Nanobody recognition of a Brevundimonas toxin

The target was a toxin sequence from Brevundimonas: MSGYRLSKEASEDLVAIYIQGHDQFGPRQADRYQDELDALFRRLAASPGMARLRLEYDPPIRVFAFKAHVIVYDQEHDGVLIQRVRHGHEDWQGATGDERSEP

The starting binder was a nanobody: EVQLVESGGGLVQPGGSLTLSCAASGFTFSESVMAWYRQAPGKKRELVAAITPSGLASYMDSVKGRFTISRDNAKNSVYLQMNSLRAEDTAVYYCARLRGPLLRADSWGQGTLVTVSS

The two are predicted to dock like this:
Amino acid sequence: MSGYRLSKEASEDLVAIYIQGHDQFGPRQADRYQDELDALFRRLAASPGMARLRLEYDPPIRVFAFKAHVIVYDQEHDGVLIQRVRHGHEDWQGATGDERSEP
Amino acid sequence: EVQLVESGGGLVQPGGSLTLSCAASGFTFSESVMAWYRQAPGKKRELVAAITPSGLASYMDSVKGRFTISRDNAKNSVYLQMNSLRAEDTAVYYCARLRGPLLRADSWGQGTLVTVSS
Repeated sequence: MSGYRLSKEASEDLVAIYIQGHDQFGPRQADRYQDELDALFRRLAASPGMARLRLEYDPPIRVFAFKAHVIVYDQEHDGVLIQRVRHGHEDWQGATGDERSEP
Repeated sequence: EVQLVESGGGLVQPGGSLTLSCAASGFTFSESVMAWYRQAPGKKRELVAAITPSGLASYMDSVKGRFTISRDNAKNSVYLQMNSLRAEDTAVYYCARLRGPLLRADSWGQGTLVTVSS
């Protein structure tokens, strides 16, 4: 069965997201969001090309926006490796002038 | 076969400190995300803090700066140092192992009661 793996950094990102979700919205909503992320990662694993390969980065990466977060991932032989799960407000990609998105 | 045993709970006055410990066995502790949860009377359990295998910690906002989660992989133990305790910190505290991207606790300890009361 194809699936996904998490980098160490992605695992750390998910822990932070989960705690933030508990804090802001309570345990039920935090659990639901993690269910949605799991489902998304499985969809990406089944169709890695869902997000285009971004050649402007070195090495090239795939980036999928989901609600408040951006999923950075790579295609693997038999699925995907989730590299990072970052808040969309963060300027981890060097995006021009949007490191502080307005609410 | 997974066992998590919490200790260190007790009665403390507001502003006081406690250290909770959790001894783990029955799994590869050094590769697991470990967490502390708490459950106040009549409320659902909530995640308080988590620590990755490499030792990177994350906290709920209400405990940041007051609580410190740490781990000792050689002793298969995880700790929660609680300082500047408040009445709202009163709860049963549970040690847990989190699995996969769902970060769901799949194993729990029996819990240790922390009461913060003036």

Residues are numbered sequentially along each chain, not by an antibody scheme. The site was largely helical, with a hydrophobic patch formed by target L14, V15, Y18 and I19 and an acidic border of E12, D23, D31, D35 and D38. The nanobody covered the patch with V33 of CDR1, framework L47, S58 of CDR2 and L103 of CDR3. Its CDR2 also met target E12, while CDR3 reached the aspartates from D31 to D38.

All structures and changes in binding were predicted by computation, and none was checked by experiment. Each round compared a variant with the working design, the best sequence up to that point.

In round 1, for R104K in CDR3, the model expected binding to fall. The arginine had formed salt bridges with target D31 and D35 and a hydrogen bond to the D31 backbone. The lysine variant could not be placed reliably on the target. Lysine keeps the charge, so the broad guanidinium group of arginine, with its several hydrogen-bond donors, may have been what mattered. R104 stayed.

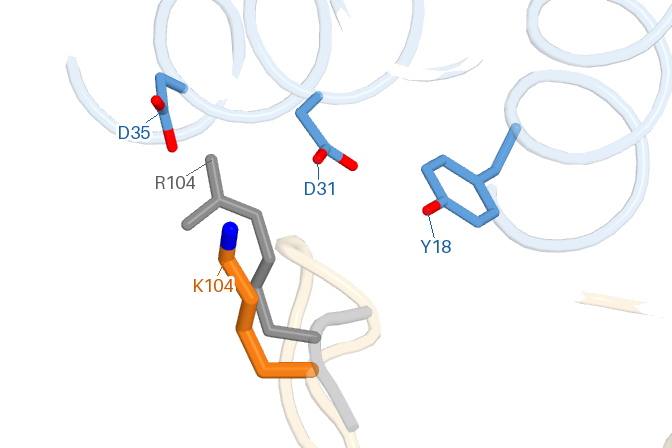
R104K beside target Y18, D31 and D35, with the old side chain in gray, the new one in orange and target residues in blue. In every panel, a dashed line is a polar contact in that particular model; the text goes by what most predictions agree on, which may be fewer bonds.

Round 2 made A50T in CDR2, and the complex was predicted to be less stable. The alanine had only grazed target V15 and I19. A branched, partly polar threonine may have fitted poorly so near the hydrophobic patch, but there was no dependable structure to show this. Alanine was retained.

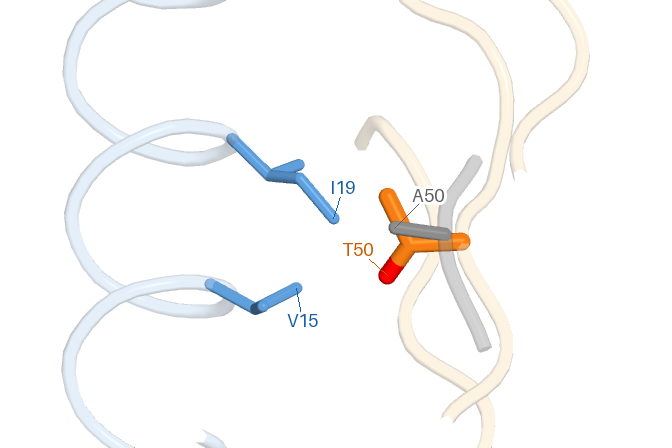
A50T with target V15 and I19.

When R104L was applied in round 3, computed binding went down. Leucine can supply neither the salt bridges to target D31 and D35 nor the side-chain hydrogen bond to the D31 backbone. That was the likely cost, although the variant's binding geometry remained uncertain, and the starting sequence stood.

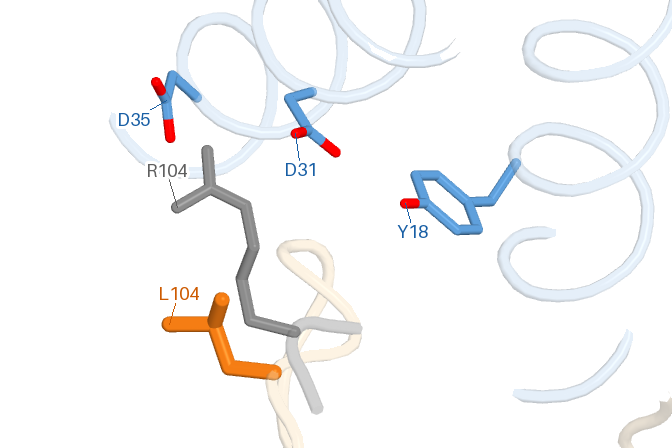
R104L with target Y18, D31 and D35.

As for P101L in CDR3, tried in round 4, the prediction was tighter binding. Proline had rested against target Y4 and F41, and leucine kept both while also reaching L14 and D38. The longer aliphatic side chain plausibly buried more of this partly aromatic surface. The mutation entered the working design.

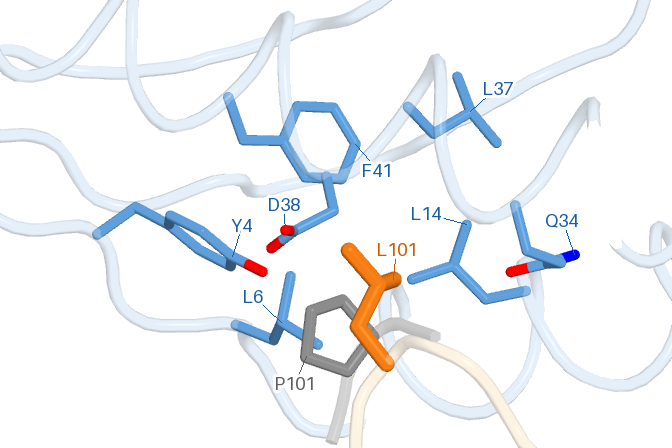
P101L among target Y4, L14, D38 and F41.

In round 5, the binder bearing L56A in CDR2 was predicted to engage the target more tightly than the working design did. Both side chains lay against target E12. Elsewhere, binder L103 gained contact with target L14, while binder L101 drew away from L14, D38 and F41. These contacts did not readily explain the gain, though a methyl group may sit more easily than leucine beside a carboxylate that needs hydration. A56 was carried forward.

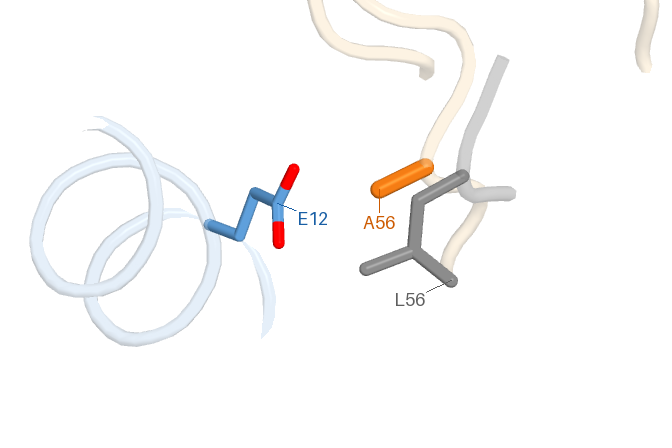
L56A next to target E12.

Round 6 tested S58V in CDR2, and the predicted outcome was a large loss of affinity. Serine had sat against target I19, and no trustworthy arrangement emerged for valine. Although isoleucine would seem a natural partner for a hydrophobic residue, there may have been too little room for a branched one. The mutation was dropped.

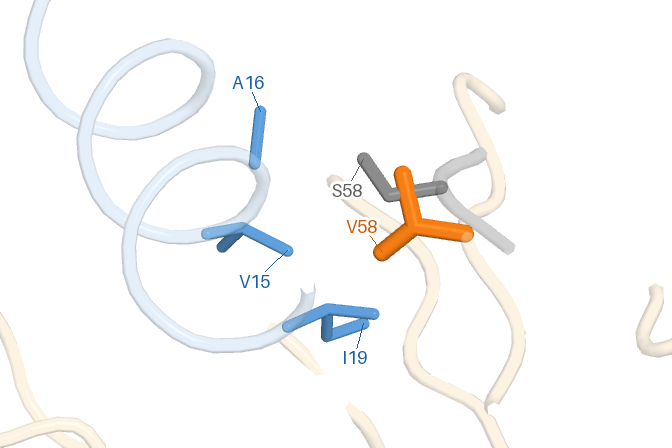
S58V with target V15, A16 and I19.

For S58L, in round 7, the model expected binding to fall sharply. Leucine touched target V15 and A16 as well as I19. Binder L101 regained target F41, but binder A50 lost I19. Together with the valine result, this suggested that extra bulk at position 58 disturbed the seating of the nanobody on the helix, even while adding local contacts. Serine stayed.

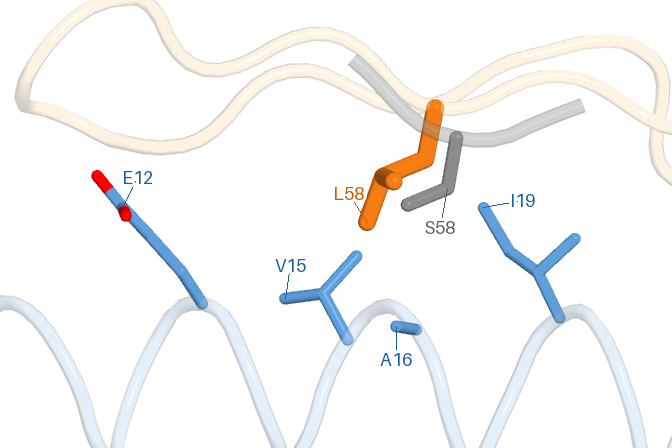
S58L with target E12, V15, A16 and I19.

Once the binder acquired A57T in CDR2 and R104Q in CDR3, in round 8, the complex was predicted to be much less stable. A57 had made no persistent contact, whereas R104 in this working design formed a salt bridge with target D35. The variant had no reliable placement. Loss of the charge was a reasonable suspect, but the two effects could not be separated, and neither mutation was kept.

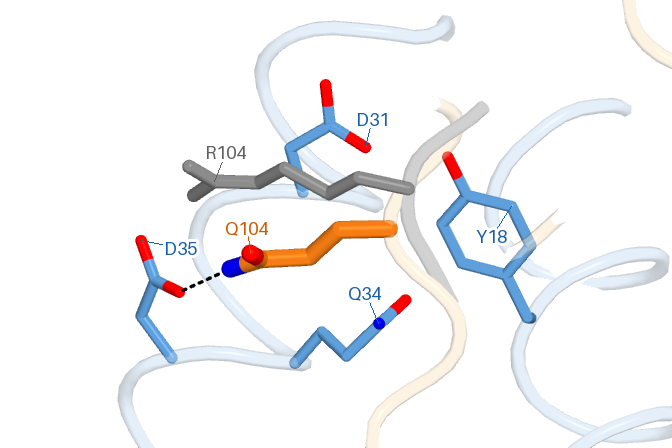
R104Q with target Y18, D31, Q34 and D35.

When R104K was applied in round 9, now alongside A56 and L101, predicted binding went down. Lysine merely brushed target D35, where arginine had made a salt bridge. Binder L101 recovered target L14, D38 and F41, and framework M60 lost target H22. A positive charge apparently needed the reach and shape of arginine to be useful here, and R104 remained.

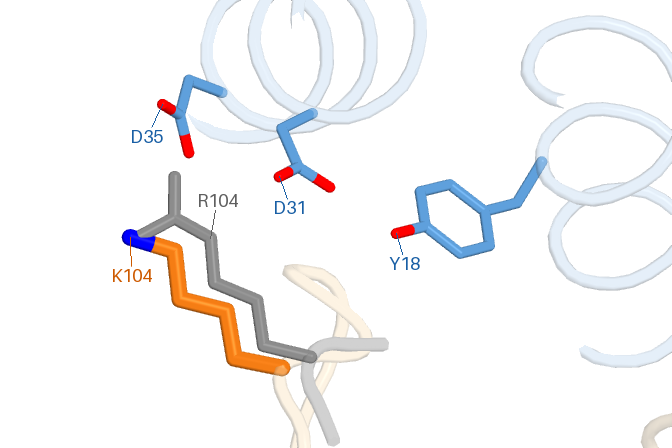
R104K with target Y18, D31 and D35.

In the case of T52I in CDR2, in round 10, the prediction was looser binding. Isoleucine met target E12 and V15 just as threonine had, but binder S54 lost its hydrogen bond to E12 and binder M60 lost contact with target H22. The larger side chain may have displaced its neighbours while preserving its own contacts. It was not adopted.

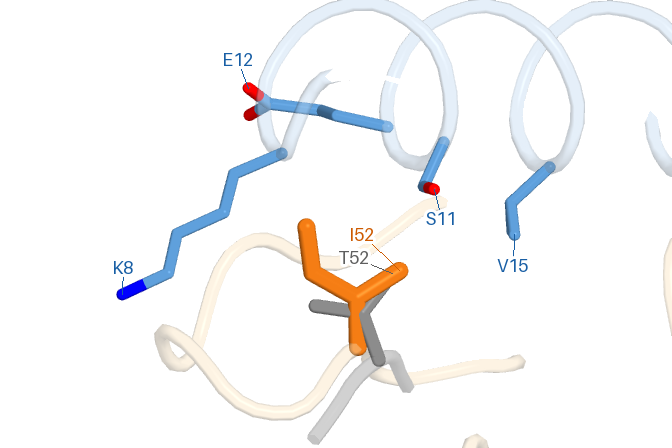
T52I with target K8, S11, E12 and V15.

The binder bearing R104Y, in round 11, was predicted to hold the target far less tightly than the working design. Its position on the target could not be established. Tyrosine is large and can donate a hydrogen bond, but its neutral ring was presumably no substitute for the ion pair with target D35. The working design was unchanged.

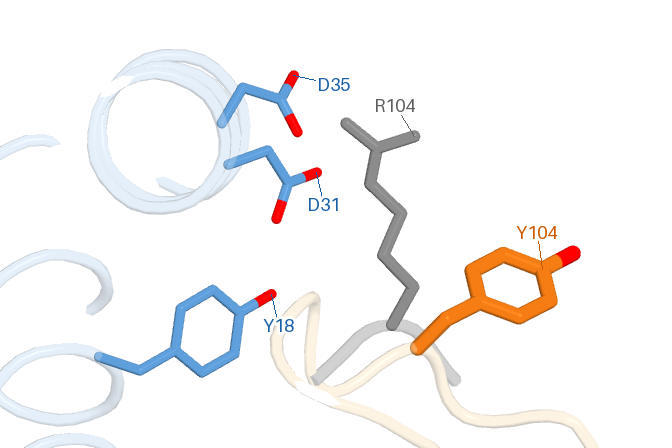
R104Y with target Y18, D31 and D35.

Round 12 introduced L102Y in CDR3, with a large loss of affinity as the computed outcome. Leucine had leaned on target D38. Tyrosine kept that contact and added a backbone hydrogen bond with target Q34, so the contacts did not account for the loss. Leucine was retained.

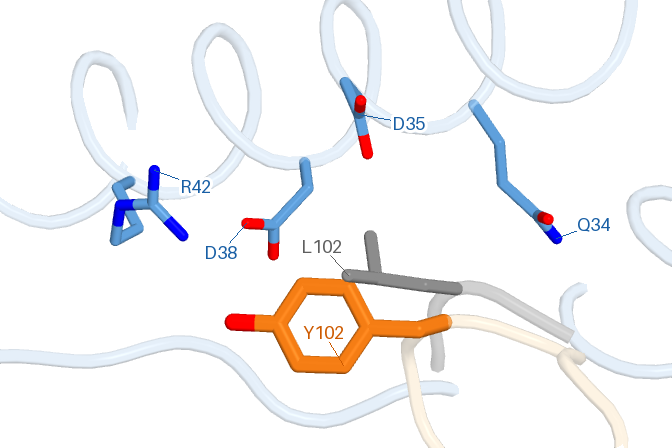
L102Y with target Q34, D35, D38 and R42.

For L101F, in round 13, the model expected binding to hold about level. Leucine in this working design touched target Y4 and L6, whereas phenylalanine touched Y4 and D38. The ring seemed to trade one contact for another of similar worth, and L101 was left in place.

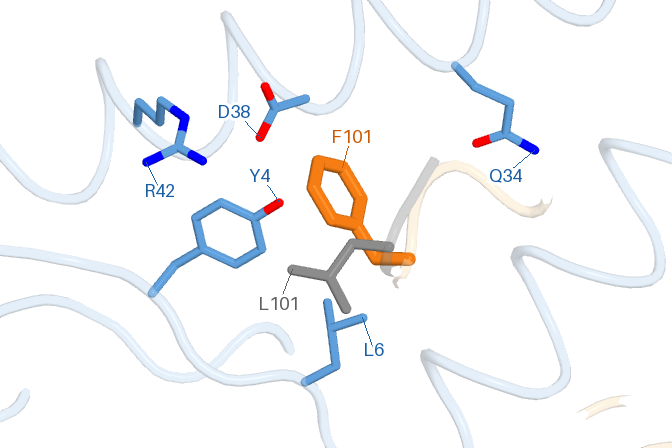
L101F with target Y4, L6 and D38.

With G100M in CDR3, in round 14, the complex was predicted to be more stable. Glycine had made no lasting contact with the target, while methionine lay across L6, S11 and L14. Its flexible, nonpolar side chain probably covered an unused extension of the hydrophobic patch, next to the part occupied by binder L103. M100 joined the working design.

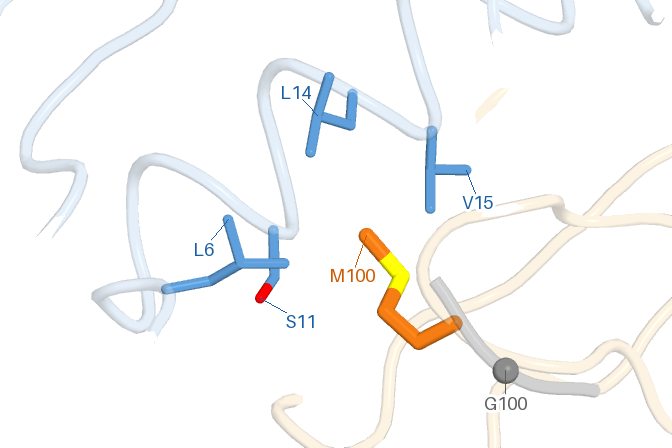
G100M with target L6, S11, L14 and V15.

When R104N was applied in round 15, computed binding went down steeply. Arginine had here bridged to both target D31 and D35 and donated a hydrogen bond to the D31 backbone. The short, neutral asparagine only skimmed Y18 and D31. Binder M100 also lost target S11 and L14, which suggested that the arginine helped to position the rest of the loop. The mutation was discarded.

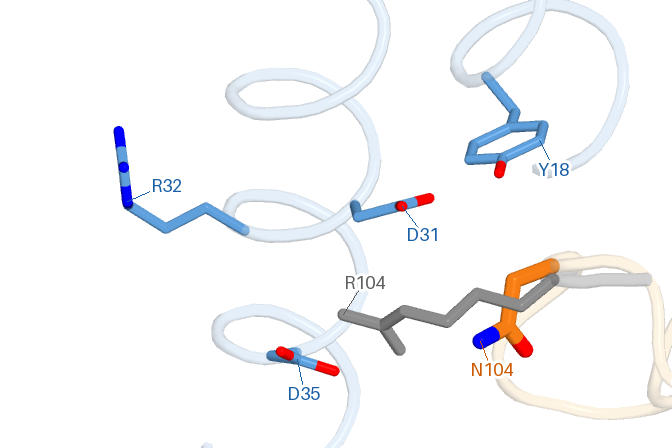
R104N with target Y18, D31, R32 and D35.

As for A56R with Y59F, both in CDR2, the prediction in round 16 was much looser binding. R56 stayed against target E12 and added a salt bridge with D13, while position 59 remained at the fringe of target I19 and D23. Binder M100, however, lost target S11 and L14. The new ion pair may have come at the expense of the overall fit, although neither mutation was tested alone. Both were set aside.

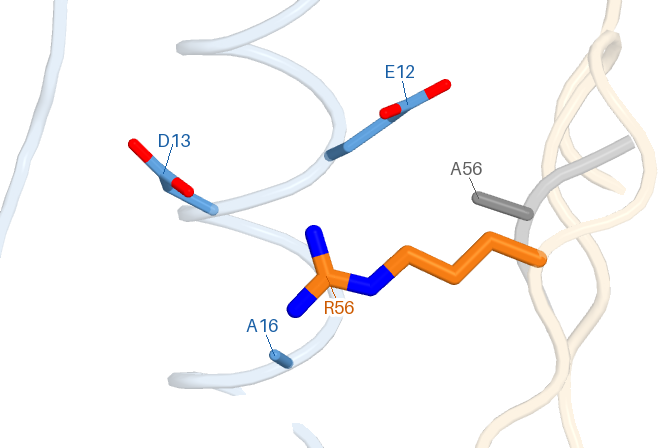
A56R with target E12, D13 and A16.

In round 17, the binder bearing M100N and L102Y was predicted to engage the target far less tightly than the working design. Asparagine gave up the methionine's contacts with target L6, S11 and L14. Tyrosine added a hydrogen bond to target D38, but binder R104 lost its bond to the D31 backbone. Since L102Y had already fared badly alone, the share due to the polar residue at 100 was unclear. Neither was kept.

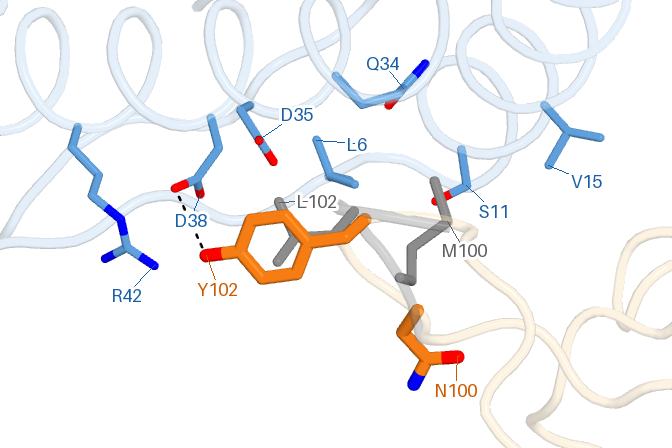
M100N and L102Y with target L6, S11, Q34, D35 and D38.

Round 18 combined S54D in CDR2 with L101P in CDR3, and the predicted outcome was a gain of affinity. Serine had touched target K8 and hydrogen-bonded to E12. Aspartate exchanged that bond for a salt bridge with K8, despite lying near the like charge of E12. The restored proline exchanged leucine's contact with target Y4 for contact with D38 and a backbone hydrogen bond with Q34. Leucine had been preferred in round 4, so either proline suited a loop that now held M100, or D54 made up for it. Both mutations were carried forward.

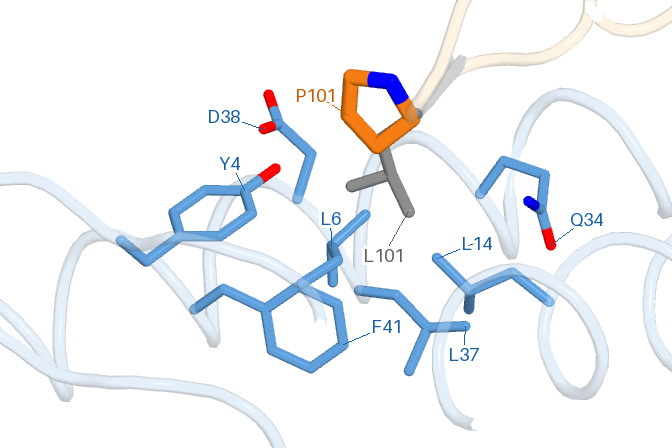
L101P among target Y4, L6, Q34 and D38.

For A56N with M100W, in round 19, the model expected binding to fall. Asparagine lay against target E12 as alanine had. Tryptophan kept the methionine's contacts and added target V15, but binder P101 lost its backbone hydrogen bond with Q34. The rigid indole may have shifted the loop, or the larger residue at 56 may have been unfavorable. The pair was not adopted.

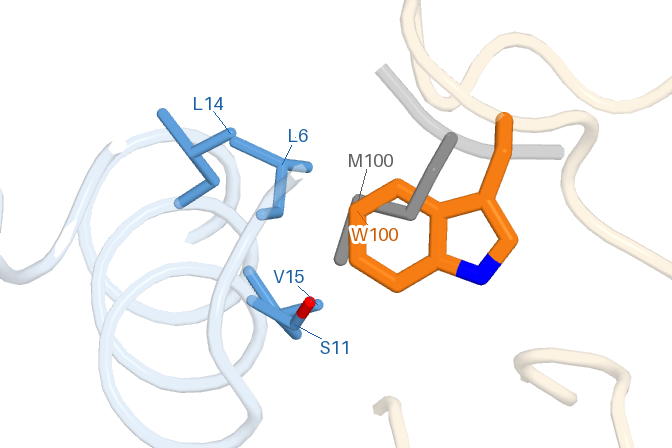
M100W with target L6, S11, L14 and V15.

The best design was that of round 18, which differed from the start by S54D, L56A and G100M. Its interface was modelled with confidence, and it was predicted to bind far better than the starting nanobody.

Its sequence was: EVQLVESGGGLVQPGGSLTLSCAASGFTFSESVMAWYRQAPGKKRELVAAITPDGAASYMDSVKGRFTISRDNAKNSVYLQMNSLRAEDTAVYYCARLRMPLLRADSWGQGTLVTVSS

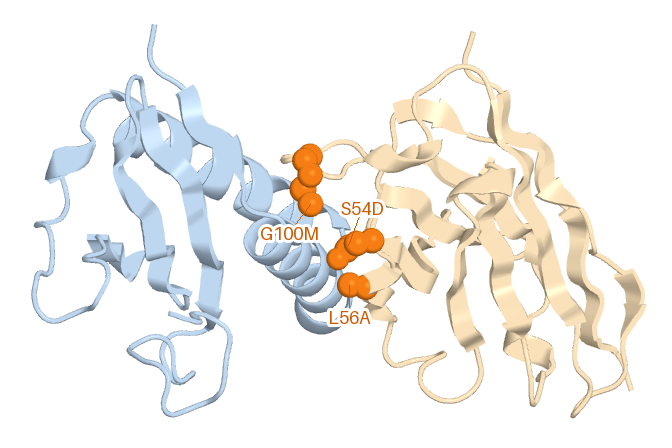
The whole final complex, with the target in pale blue, the binder in pale orange and the side chains that differ from the start as orange spheres.

The predictions favored a binder that covered the target's hydrophobic patch with nonpolar side chains of moderate size. Binder V33, L47 and L103 together covered target L14, V15, Y18, I19 and H22, with framework M60 and D61 near D23, and methionine at 100 extended the cover to target L6 and S11. At the acidic border, they favored arginine at binder 104, paired with target D31 and D35. Every variant that replaced it fared worse, even with lysine.

In CDR2, the preference was for small residues: alanine at 50 and 56, threonine at 52 and serine at 58. Aspartate at 54, facing target K8, belonged to the best design, though its own contribution was never isolated. In CDR3, position 101 accommodated proline, leucine or phenylalanine depending on context, while position 102 strongly favored leucine over tyrosine. The changes to avoid, by these predictions, were removing R104, adding bulk where CDR2 met the helix, and accepting a new hydrogen bond or salt bridge as a gain without examining the rest of the interface.